# Mutations in a minibinder designed against a DUF2285 protein

The target was a DUF2285 domain-containing protein from Sandaracinobacter neustonicus, possibly a single domain of it. The binding site was largely helical, mixing hydrophobic and polar side chains. All structures and binding effects described here were predicted by computation, not measured in the laboratory.

Target sequence: MVESSPVTLDEPPAAEAITAYDHAHLTLYLQLLDFAQCGGDWQQGVREIFEADPTIDPERSRHVYEAHLARARWISEKGYRGLVSGS

Starting 79-residue binder: SNLLYMNFYEIYQALKDVVEERVEDMSEEELMELVKEVFQELIDEMDPEDRAFMAAFAPPILKANKALIKKLKKKLKKQ

The predicted pose of the binder on its target:
Amino acid sequence: MVESSPVTLDEPPAAEAITAYDHAHLTLYLQLLDFAQCGGDWQQGVREIFEADPTIDPERSRHVYEAHLARARWISEKGYRGLVSGS
Amino acid sequence: SNLLYMNFYEIYQALKDVVEERVEDMSEEELMELVKEVFQELIDEMDPEDRAFMAAFAPPILKANKALIKKLKKKLKKQ
Repeated sequence: MVESSPVTLDEPPAAEAITAYDHAHLTLYLQLLDFAQCGGDWQQGVREIFEADPTIDPERSRHVYEAHLARARWISEKGYRGLVSGS
Repeated sequence: SNLLYMNFYEIYQALKDVVEERVEDMSEEELMELVKEVFQELIDEMDPEDRAFMAAFAPPILKANKALIKKLKKKLKKQ
């Protein structure tokens, strides 16, 4: 039986709460946050994290990288809670 | 109060730091057990609402640390 990976869309679904897509891709989001914090460029991120060739369709590949990184940052800043402060 | 206020990524960063500090002297299995212990200790320090929320994210966080451990161990073998 062929094992499949979670489907990776060009953009994570735009929602103000954590989605099923987000749950399936949390490892990807963590990798993106670490990679960006270390100063990695998007082309290497596409190769290493998305396991894709950024030269085939650079505009799309960059968009995929940036959209997922933006979603990961929103999650890390607790955007899913609706407010920054917890209590 | 001594309650811990950490978001999802801050917990992951703390676990990553533990892994990176110990990867040269611990096996993959020992590191995963250490990560689980530190994760539990961190969420036990949180208020109840945050603790319940972080427990729901435990599998993805642990999976990310396992992937990190394998990546770092692979690098060490090439040195």

The binder's first and third helices faced a target surface running from His23 to Gln37 and including Ile75, Ser76, Tyr80 and Arg81. Each mutant was built from, and compared with, the best design so far.

## Tyrosine 12 to tryptophan

Binder Tyr12, in the first helix, lay against target Leu30 and Asp34. Bearing tryptophan, the binder was predicted to bind with about the same strength, and the mutation was not kept. The indole retained both contacts and hydrogen-bonded to Asp34, but binder Lys16 stopped packing against that aspartate, perhaps cancelling the gain.

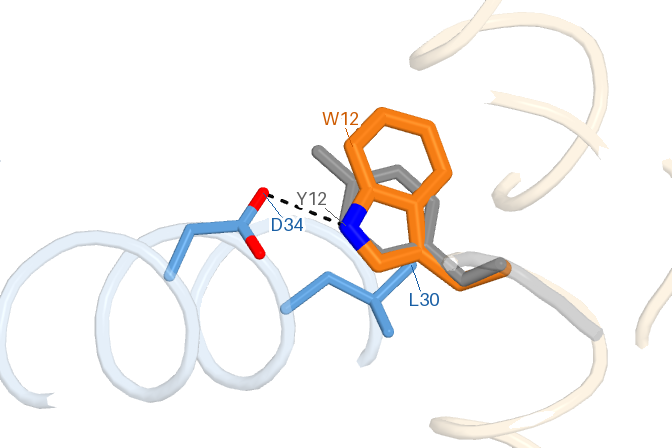
Tyrosine 12 to tryptophan near target Leu30 and Asp34, with the old side chain gray, the new one orange and target residues blue. Each close-up shows one of several predicted models, with close polar atoms joined by dashes; the discussion ignores those that don't recur across predictions.

## Glutamate 49 to isoleucine and alanine 64 to phenylalanine

In the binder's third helix, Glu49 grazed target Arg81, and Ala64 grazed Thr27 and Leu30. The modeled pair appeared to leave binding essentially unaffected and was set aside. Ile49 remained marginal and Phe64 found no lasting partner, so the added hydrophobic surface probably went unused.

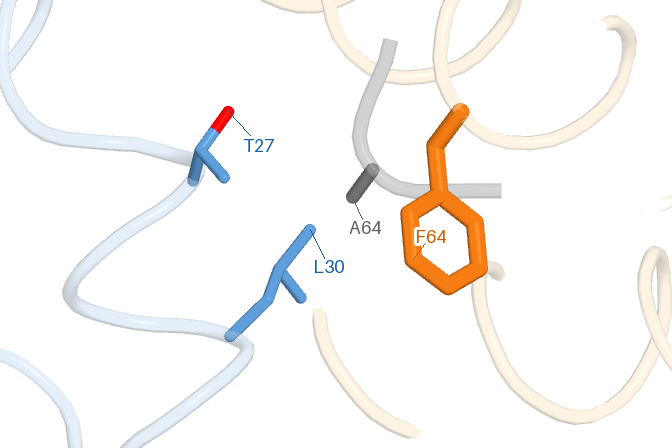
Alanine 64 to phenylalanine, with target Thr27 and Leu30.

## Lysine 16 to histidine and isoleucine 61 to tyrosine

Binder Lys16 formed a salt bridge with target Asp34, while Ile61 lightly touched Leu30. This mutant was dropped, with weaker predicted binding and no reliable placement on the target. Mostly uncharged histidine would replace the salt bridge poorly, and tyrosine might crowd Leu30, but neither effect was isolated.

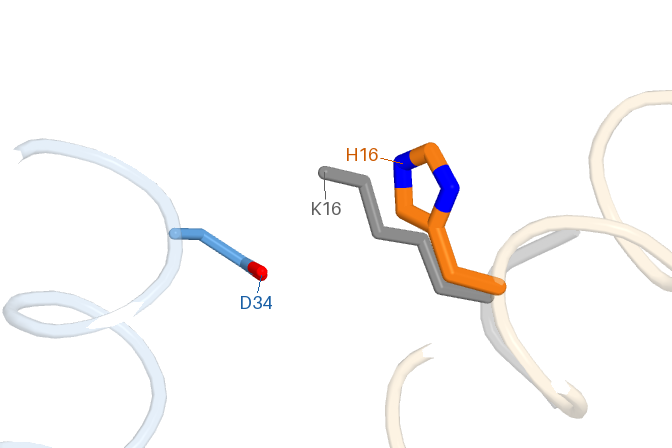
Lysine 16 to histidine, overlaid on the earlier design's pose, with target Asp34.

## Asparagine 7 to aspartate, phenylalanine 53 to tryptophan and lysine 63 to serine

Binder Asn7, in the loop before the first helix, hydrogen-bonded to the target's Ser76 backbone. In the third helix, Phe53 rested on target Tyr80 and Lys63 brushed Thr27. The mutant was expected to bind much as before and was not retained. Trp53 still met Tyr80, Asp7 only skimmed Ser76, and Ser63 lost contact. The larger ring apparently added little.

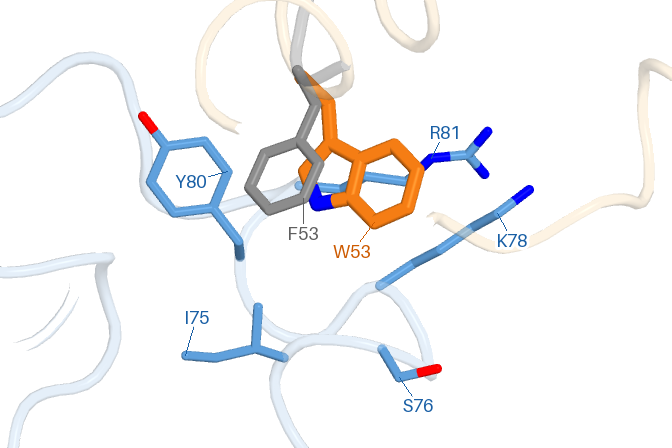
Phenylalanine 53 to tryptophan, with the old binder overlaid on the new pose, near target Ser76, Tyr80 and Arg81.

## Phenylalanine 53 to leucine

Binder Phe53 again started against target Tyr80. With leucine there, the binder was predicted to bind more strongly and became the best design so far. Leu53 reached both Tyr80 and Arg81. Binder Asn7 and Phe8 also gained contact with Tyr80, and Tyr5 hydrogen-bonded to Arg81. Replacing the rigid ring with a compact aliphatic group may have let these neighbors settle around the target loop.

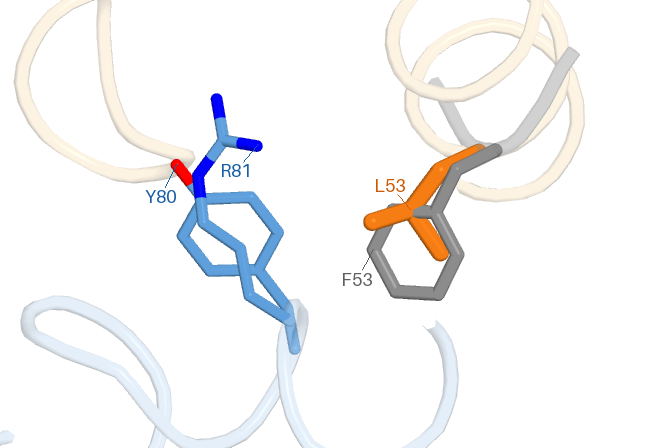
Phenylalanine 53 to leucine, with target Tyr80 and Arg81.

## Phenylalanine 8 to isoleucine, proline 60 to threonine and lysine 63 to threonine

Binder Phe8 sat among target Leu26, Leu30, Ile75, Ser76 and Tyr80. Pro60 touched Leu26 and hydrogen-bonded through its backbone to Thr27, which Lys63 also contacted. In the model, these mutations impaired binding and left the pose uncertain, so they were discarded. All introduced β-branched side chains, which can fit helices poorly, although the responsible position could not be identified.

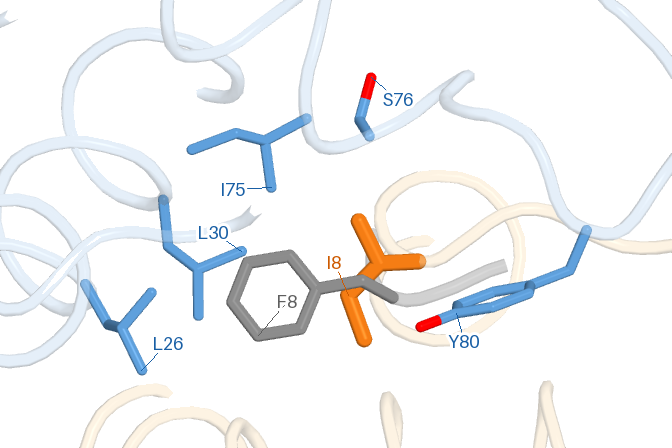
Phenylalanine 8 to isoleucine, with target Leu26, Leu30, Ile75, Ser76 and Tyr80.

## Phenylalanine 8 to methionine, isoleucine 11 to leucine and lysine 75 to arginine

Binder Phe8 occupied the patch around target Leu26 and Tyr80, whereas binder Ile11 and Lys75 had no consistent target partners. Predicted binding was far stronger, and this mutant became the best design so far. Met8 gave up Leu30 and Ile75 but retained Leu26, Ser76 and Tyr80, and formed a main-chain hydrogen bond with Ser76. Binder Asn7 lost its own bond to Ser76 and gained contact with Glu77, while Tyr5 released Arg81. Flexible methionine may have allowed the backbones to pair. Leu11 and Arg75 stayed clear of the target, but could have contributed through the binder's fold.

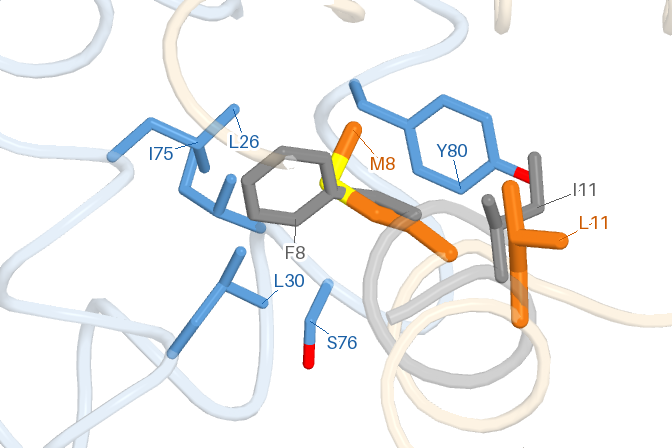
Phenylalanine 8 to methionine and isoleucine 11 to leucine, with target Leu26, Leu30, Ile75, Ser76 and Tyr80.

## Tyrosine 9 to glutamine and leucine 53 to tyrosine

Binder Tyr9 lay against target Leu33 and hydrogen-bonded to Gln37, and Leu53 contacted Arg81. The mutant was expected to bind far less readily and was rejected. Gln9 preserved those contacts, and Tyr53 reached target Ile18, Ile75 and Lys78 through Tyr80. However, the binder shifted, pulling Met8 away from Leu26 and Tyr80. The new contacts apparently could not compensate for that displacement.

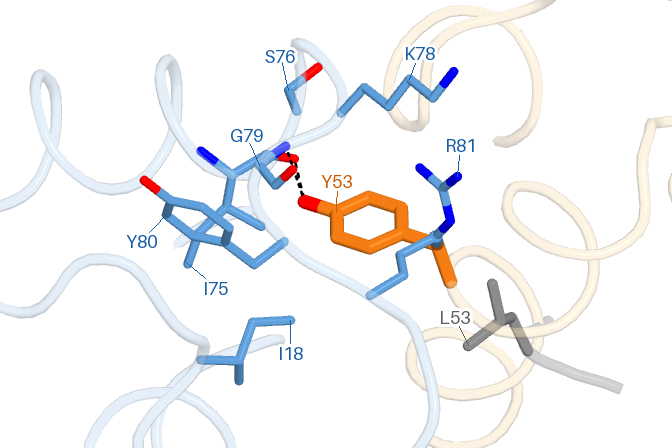
Leucine 53 to tyrosine, with target Ile18, Ile75, Lys78, Gly79, Tyr80 and Arg81.

## Tyrosine 9 to glutamine and lysine 63 to glutamine

Binder Tyr9 engaged target Leu33 and Gln37, and Lys63 lay along Thr27. Bearing both glutamines, the binder was predicted to bind much less strongly and was not kept. Gln9 held Leu33 and Gln37 and made a backbone hydrogen bond to Ser76, while Gln63 left the target. The pose shifted again, and Met8 lost the same partners. This recurrence suggested that the ring at position 9 helped seat the binder, though that mutation was not tested alone.

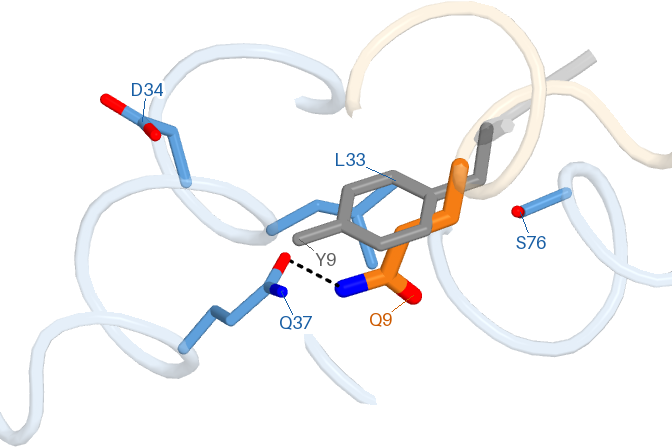
Tyrosine 9 to glutamine, with target Leu33, Asp34, Gln37 and Ser76.

## Proline 60 to alanine

Binder Pro60 contacted target Leu26 and, through its backbone, Thr27. Alanine appeared to impair modeled binding and was discarded. Both local contacts survived, but binder Met8 lost its main-chain bond to Ser76 and Phe57 lost His23. Proline's constrained ring may therefore have shaped the third helix in a way that positioned other residues.

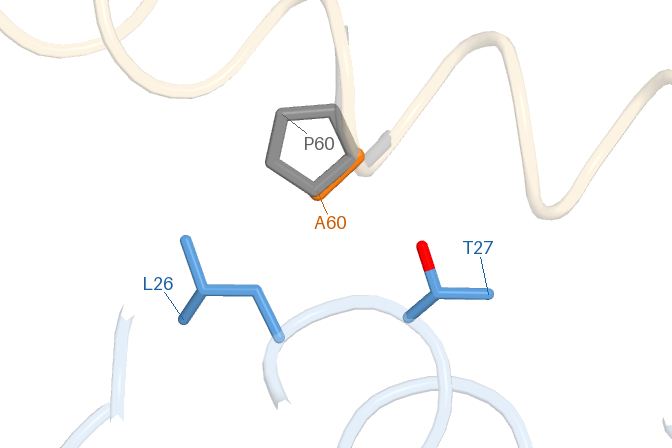
Proline 60 to alanine, with target Leu26 and Thr27.

## Glutamine 13 to methionine and alanine 55 to serine

Binder Gln13 hydrogen-bonded to target Gln37, while Ala55 had no stable contact. The mutant was predicted to bind better and became the best design so far. Met13 lay across Leu33 and Gln37, and Ser55 remained off the interface. Covering the leucine plausibly outweighed losing a hydrogen bond, although a contribution from serine could not be excluded. The gain came despite binder Glu20 approaching the similarly charged target Asp34.

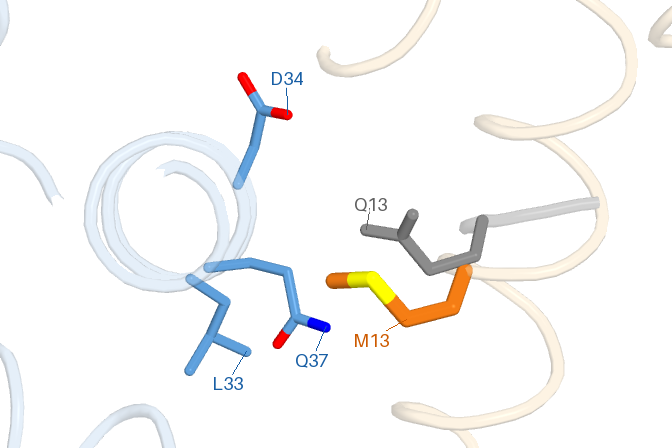
Glutamine 13 to methionine, with target Leu33, Asp34 and Gln37.

## Proline 60 to alanine and lysine 63 to glutamine

Binder Pro60 contacted target Leu26, and both it and Lys63 engaged Thr27. The mutant was expected to bind far less readily and was set aside. The replacements preserved these contacts, but binder Asn7 lost Glu77 and Tyr9 lost its main-chain bond to Ser76. The cost again seemed to arise away from the mutated positions.

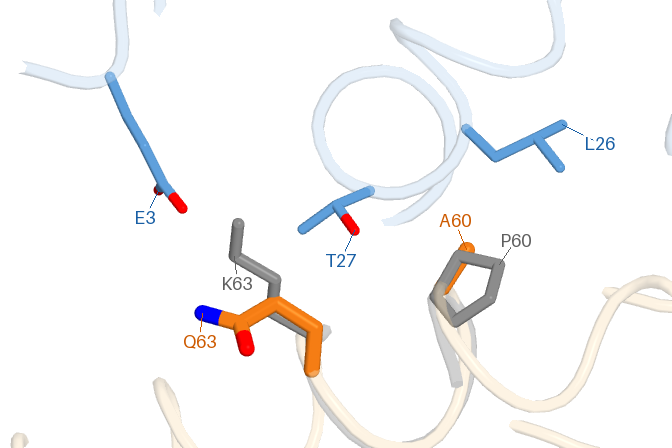
Proline 60 to alanine and lysine 63 to glutamine, with target Glu3, Leu26 and Thr27.

## Asparagine 7 to threonine

Binder Asn7 rested against target Glu77 and Tyr80. Bearing threonine, the binder was predicted to bind far more weakly and was not retained. Thr7 kept only Tyr80, and both Met8 and Tyr9 lost their main-chain bonds to Ser76. Asparagine's shape may have aligned the start of the helix, consistent with the earlier tolerance of a mutant carrying similarly shaped aspartate.

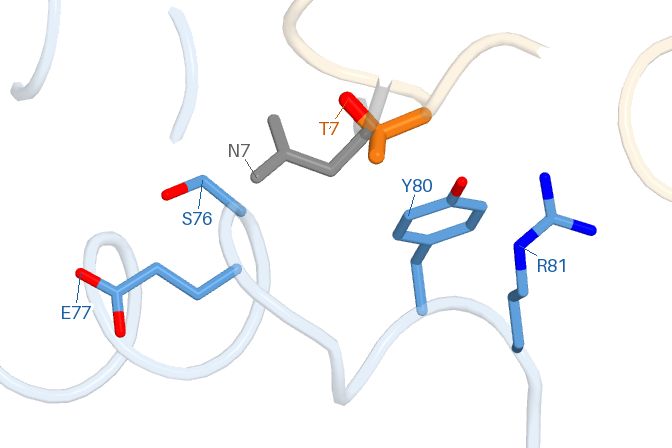
Asparagine 7 to threonine, with target Ser76, Glu77, Tyr80 and Arg81.

## Proline 60 to alanine, with methionine 13 and serine 55 present

Binder Pro60 still engaged target Leu26 and Thr27. In this background, alanine greatly impaired modeled binding and was discarded. It retained the local contacts, but binder Met8 separated from Ser76 and Asn7 from Glu77. Losing the proline thus sufficed for a large penalty, supporting a role in positioning the binder.

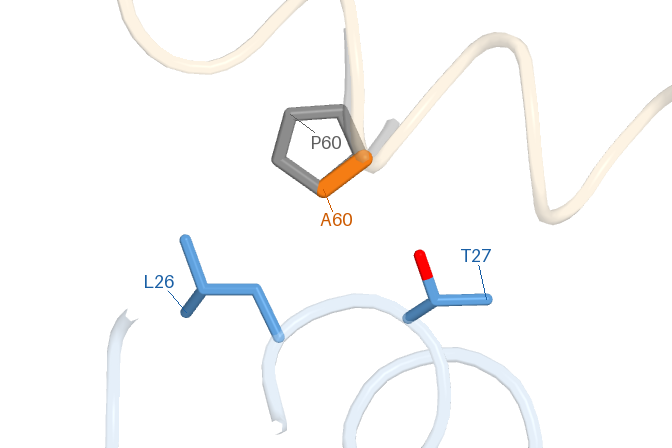
Proline 60 to alanine, with target Leu26 and Thr27.

## Tyrosine 5 to histidine and lysine 63 to glutamine

Binder Tyr5, in the N-terminal loop, had no persistent target contact, and Lys63 lay against target Thr27. The mutant was dropped, with far weaker predicted binding. His5 remained unengaged, Gln63 added a hydrogen bond to Thr27, and binder Glu20 moved away from Asp34. These seemingly favorable changes did not explain the result.

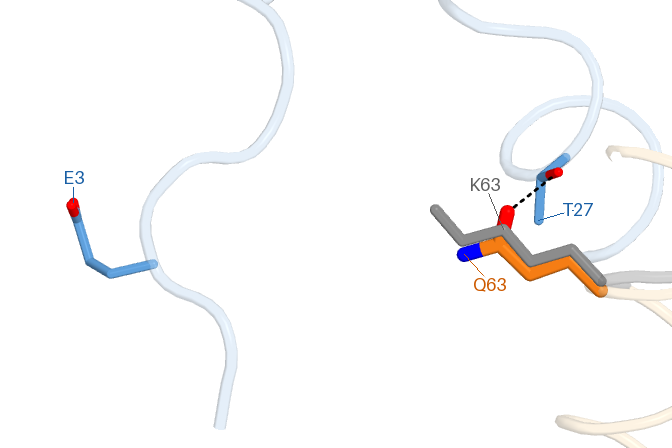
Lysine 63 to glutamine, with target Glu3 and Thr27.

## Methionine 6 to arginine, asparagine 7 to serine and phenylalanine 57 to glutamate

Binder Met6 skimmed target Tyr80 and Arg81, Asn7 contacted Glu77 and Tyr80, and Phe57 nestled among Ile18, His23, Leu26 and Tyr80. The mutant was expected to bind far less readily, had no dependable pose and was rejected. Burying glutamate in a largely hydrophobic pocket was a plausible cause, as were losing Asn7 and placing arginine near target Arg81.

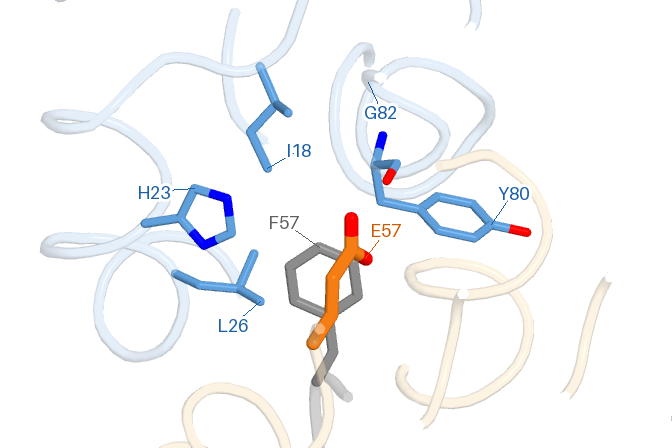
Phenylalanine 57 to glutamate, overlaid on the earlier design's pose, with target Ile18, His23, Leu26 and Tyr80.

## Glutamate 24 to lysine and leucine 53 to tyrosine

Binder Glu24 lay in a loop off the interface, while Leu53 contacted target Tyr80 and Arg81. Bearing both mutations, the binder was predicted to bind much less strongly and was not kept. Lys24 found no partner, Tyr53 met Val84 instead, and binder Met8 lost Ser76. Tyrosine probably fitted poorly where leucine had sat, although it was never tested alone.

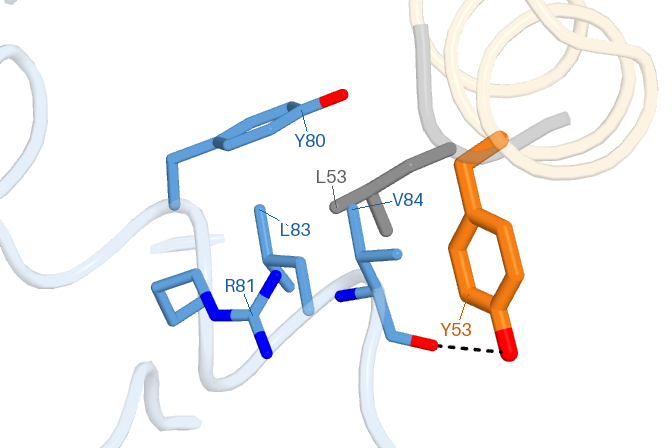
Leucine 53 to tyrosine, with target Tyr80, Arg81, Leu83 and Val84.

## The best design and the target's preferences

The best design overall carried Met8, Leu11, Met13, Leu53, Ser55 and Arg75. It was predicted to bind far better than the starting binder, with a confidently modeled interface.

Final sequence: SNLLYMNMYELYMALKDVVEERVEDMSEEELMELVKEVFQELIDEMDPEDRALMSAFAPPILKANKALIKKLKKRLKKQ

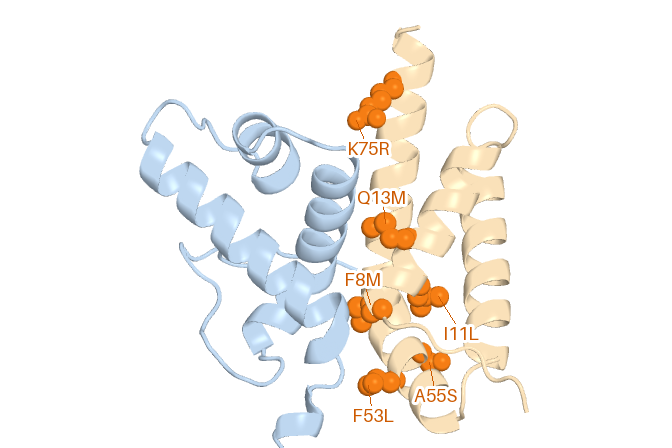
The final complex, with the target pale blue, the binder pale orange and side chains differing from the start as orange spheres.

The predictions favored hydrophobic coverage of target Leu26 and Tyr80, supplied by flexible Met8 and aromatic Phe57, with aliphatic Leu53 preferred to a ring beside Tyr80 and Arg81. Binder Tyr9 and Met13 covered target Leu33, while Tyr12, Ile61 and Ala64 covered Leu30. Complementary charges flanked this surface, with binder Lys16 and Lys71 at target Asp34, and binder Asp50 at Arg81.

The models also favored main-chain pairing of binder residues 8 and 9 with target Ser76, apparently supported by Asn7 and Pro60. Threonine at 7 and alanine at 60 were each unfavorable alone. On evidence from combined mutations only, the predictions argued against glutamine at 9 or 63, tyrosine at 53 and glutamate at 57. Extra bulk or hydrogen bonds offered no assured benefit, and were disfavored when accompanied by a shift in how the binder sat.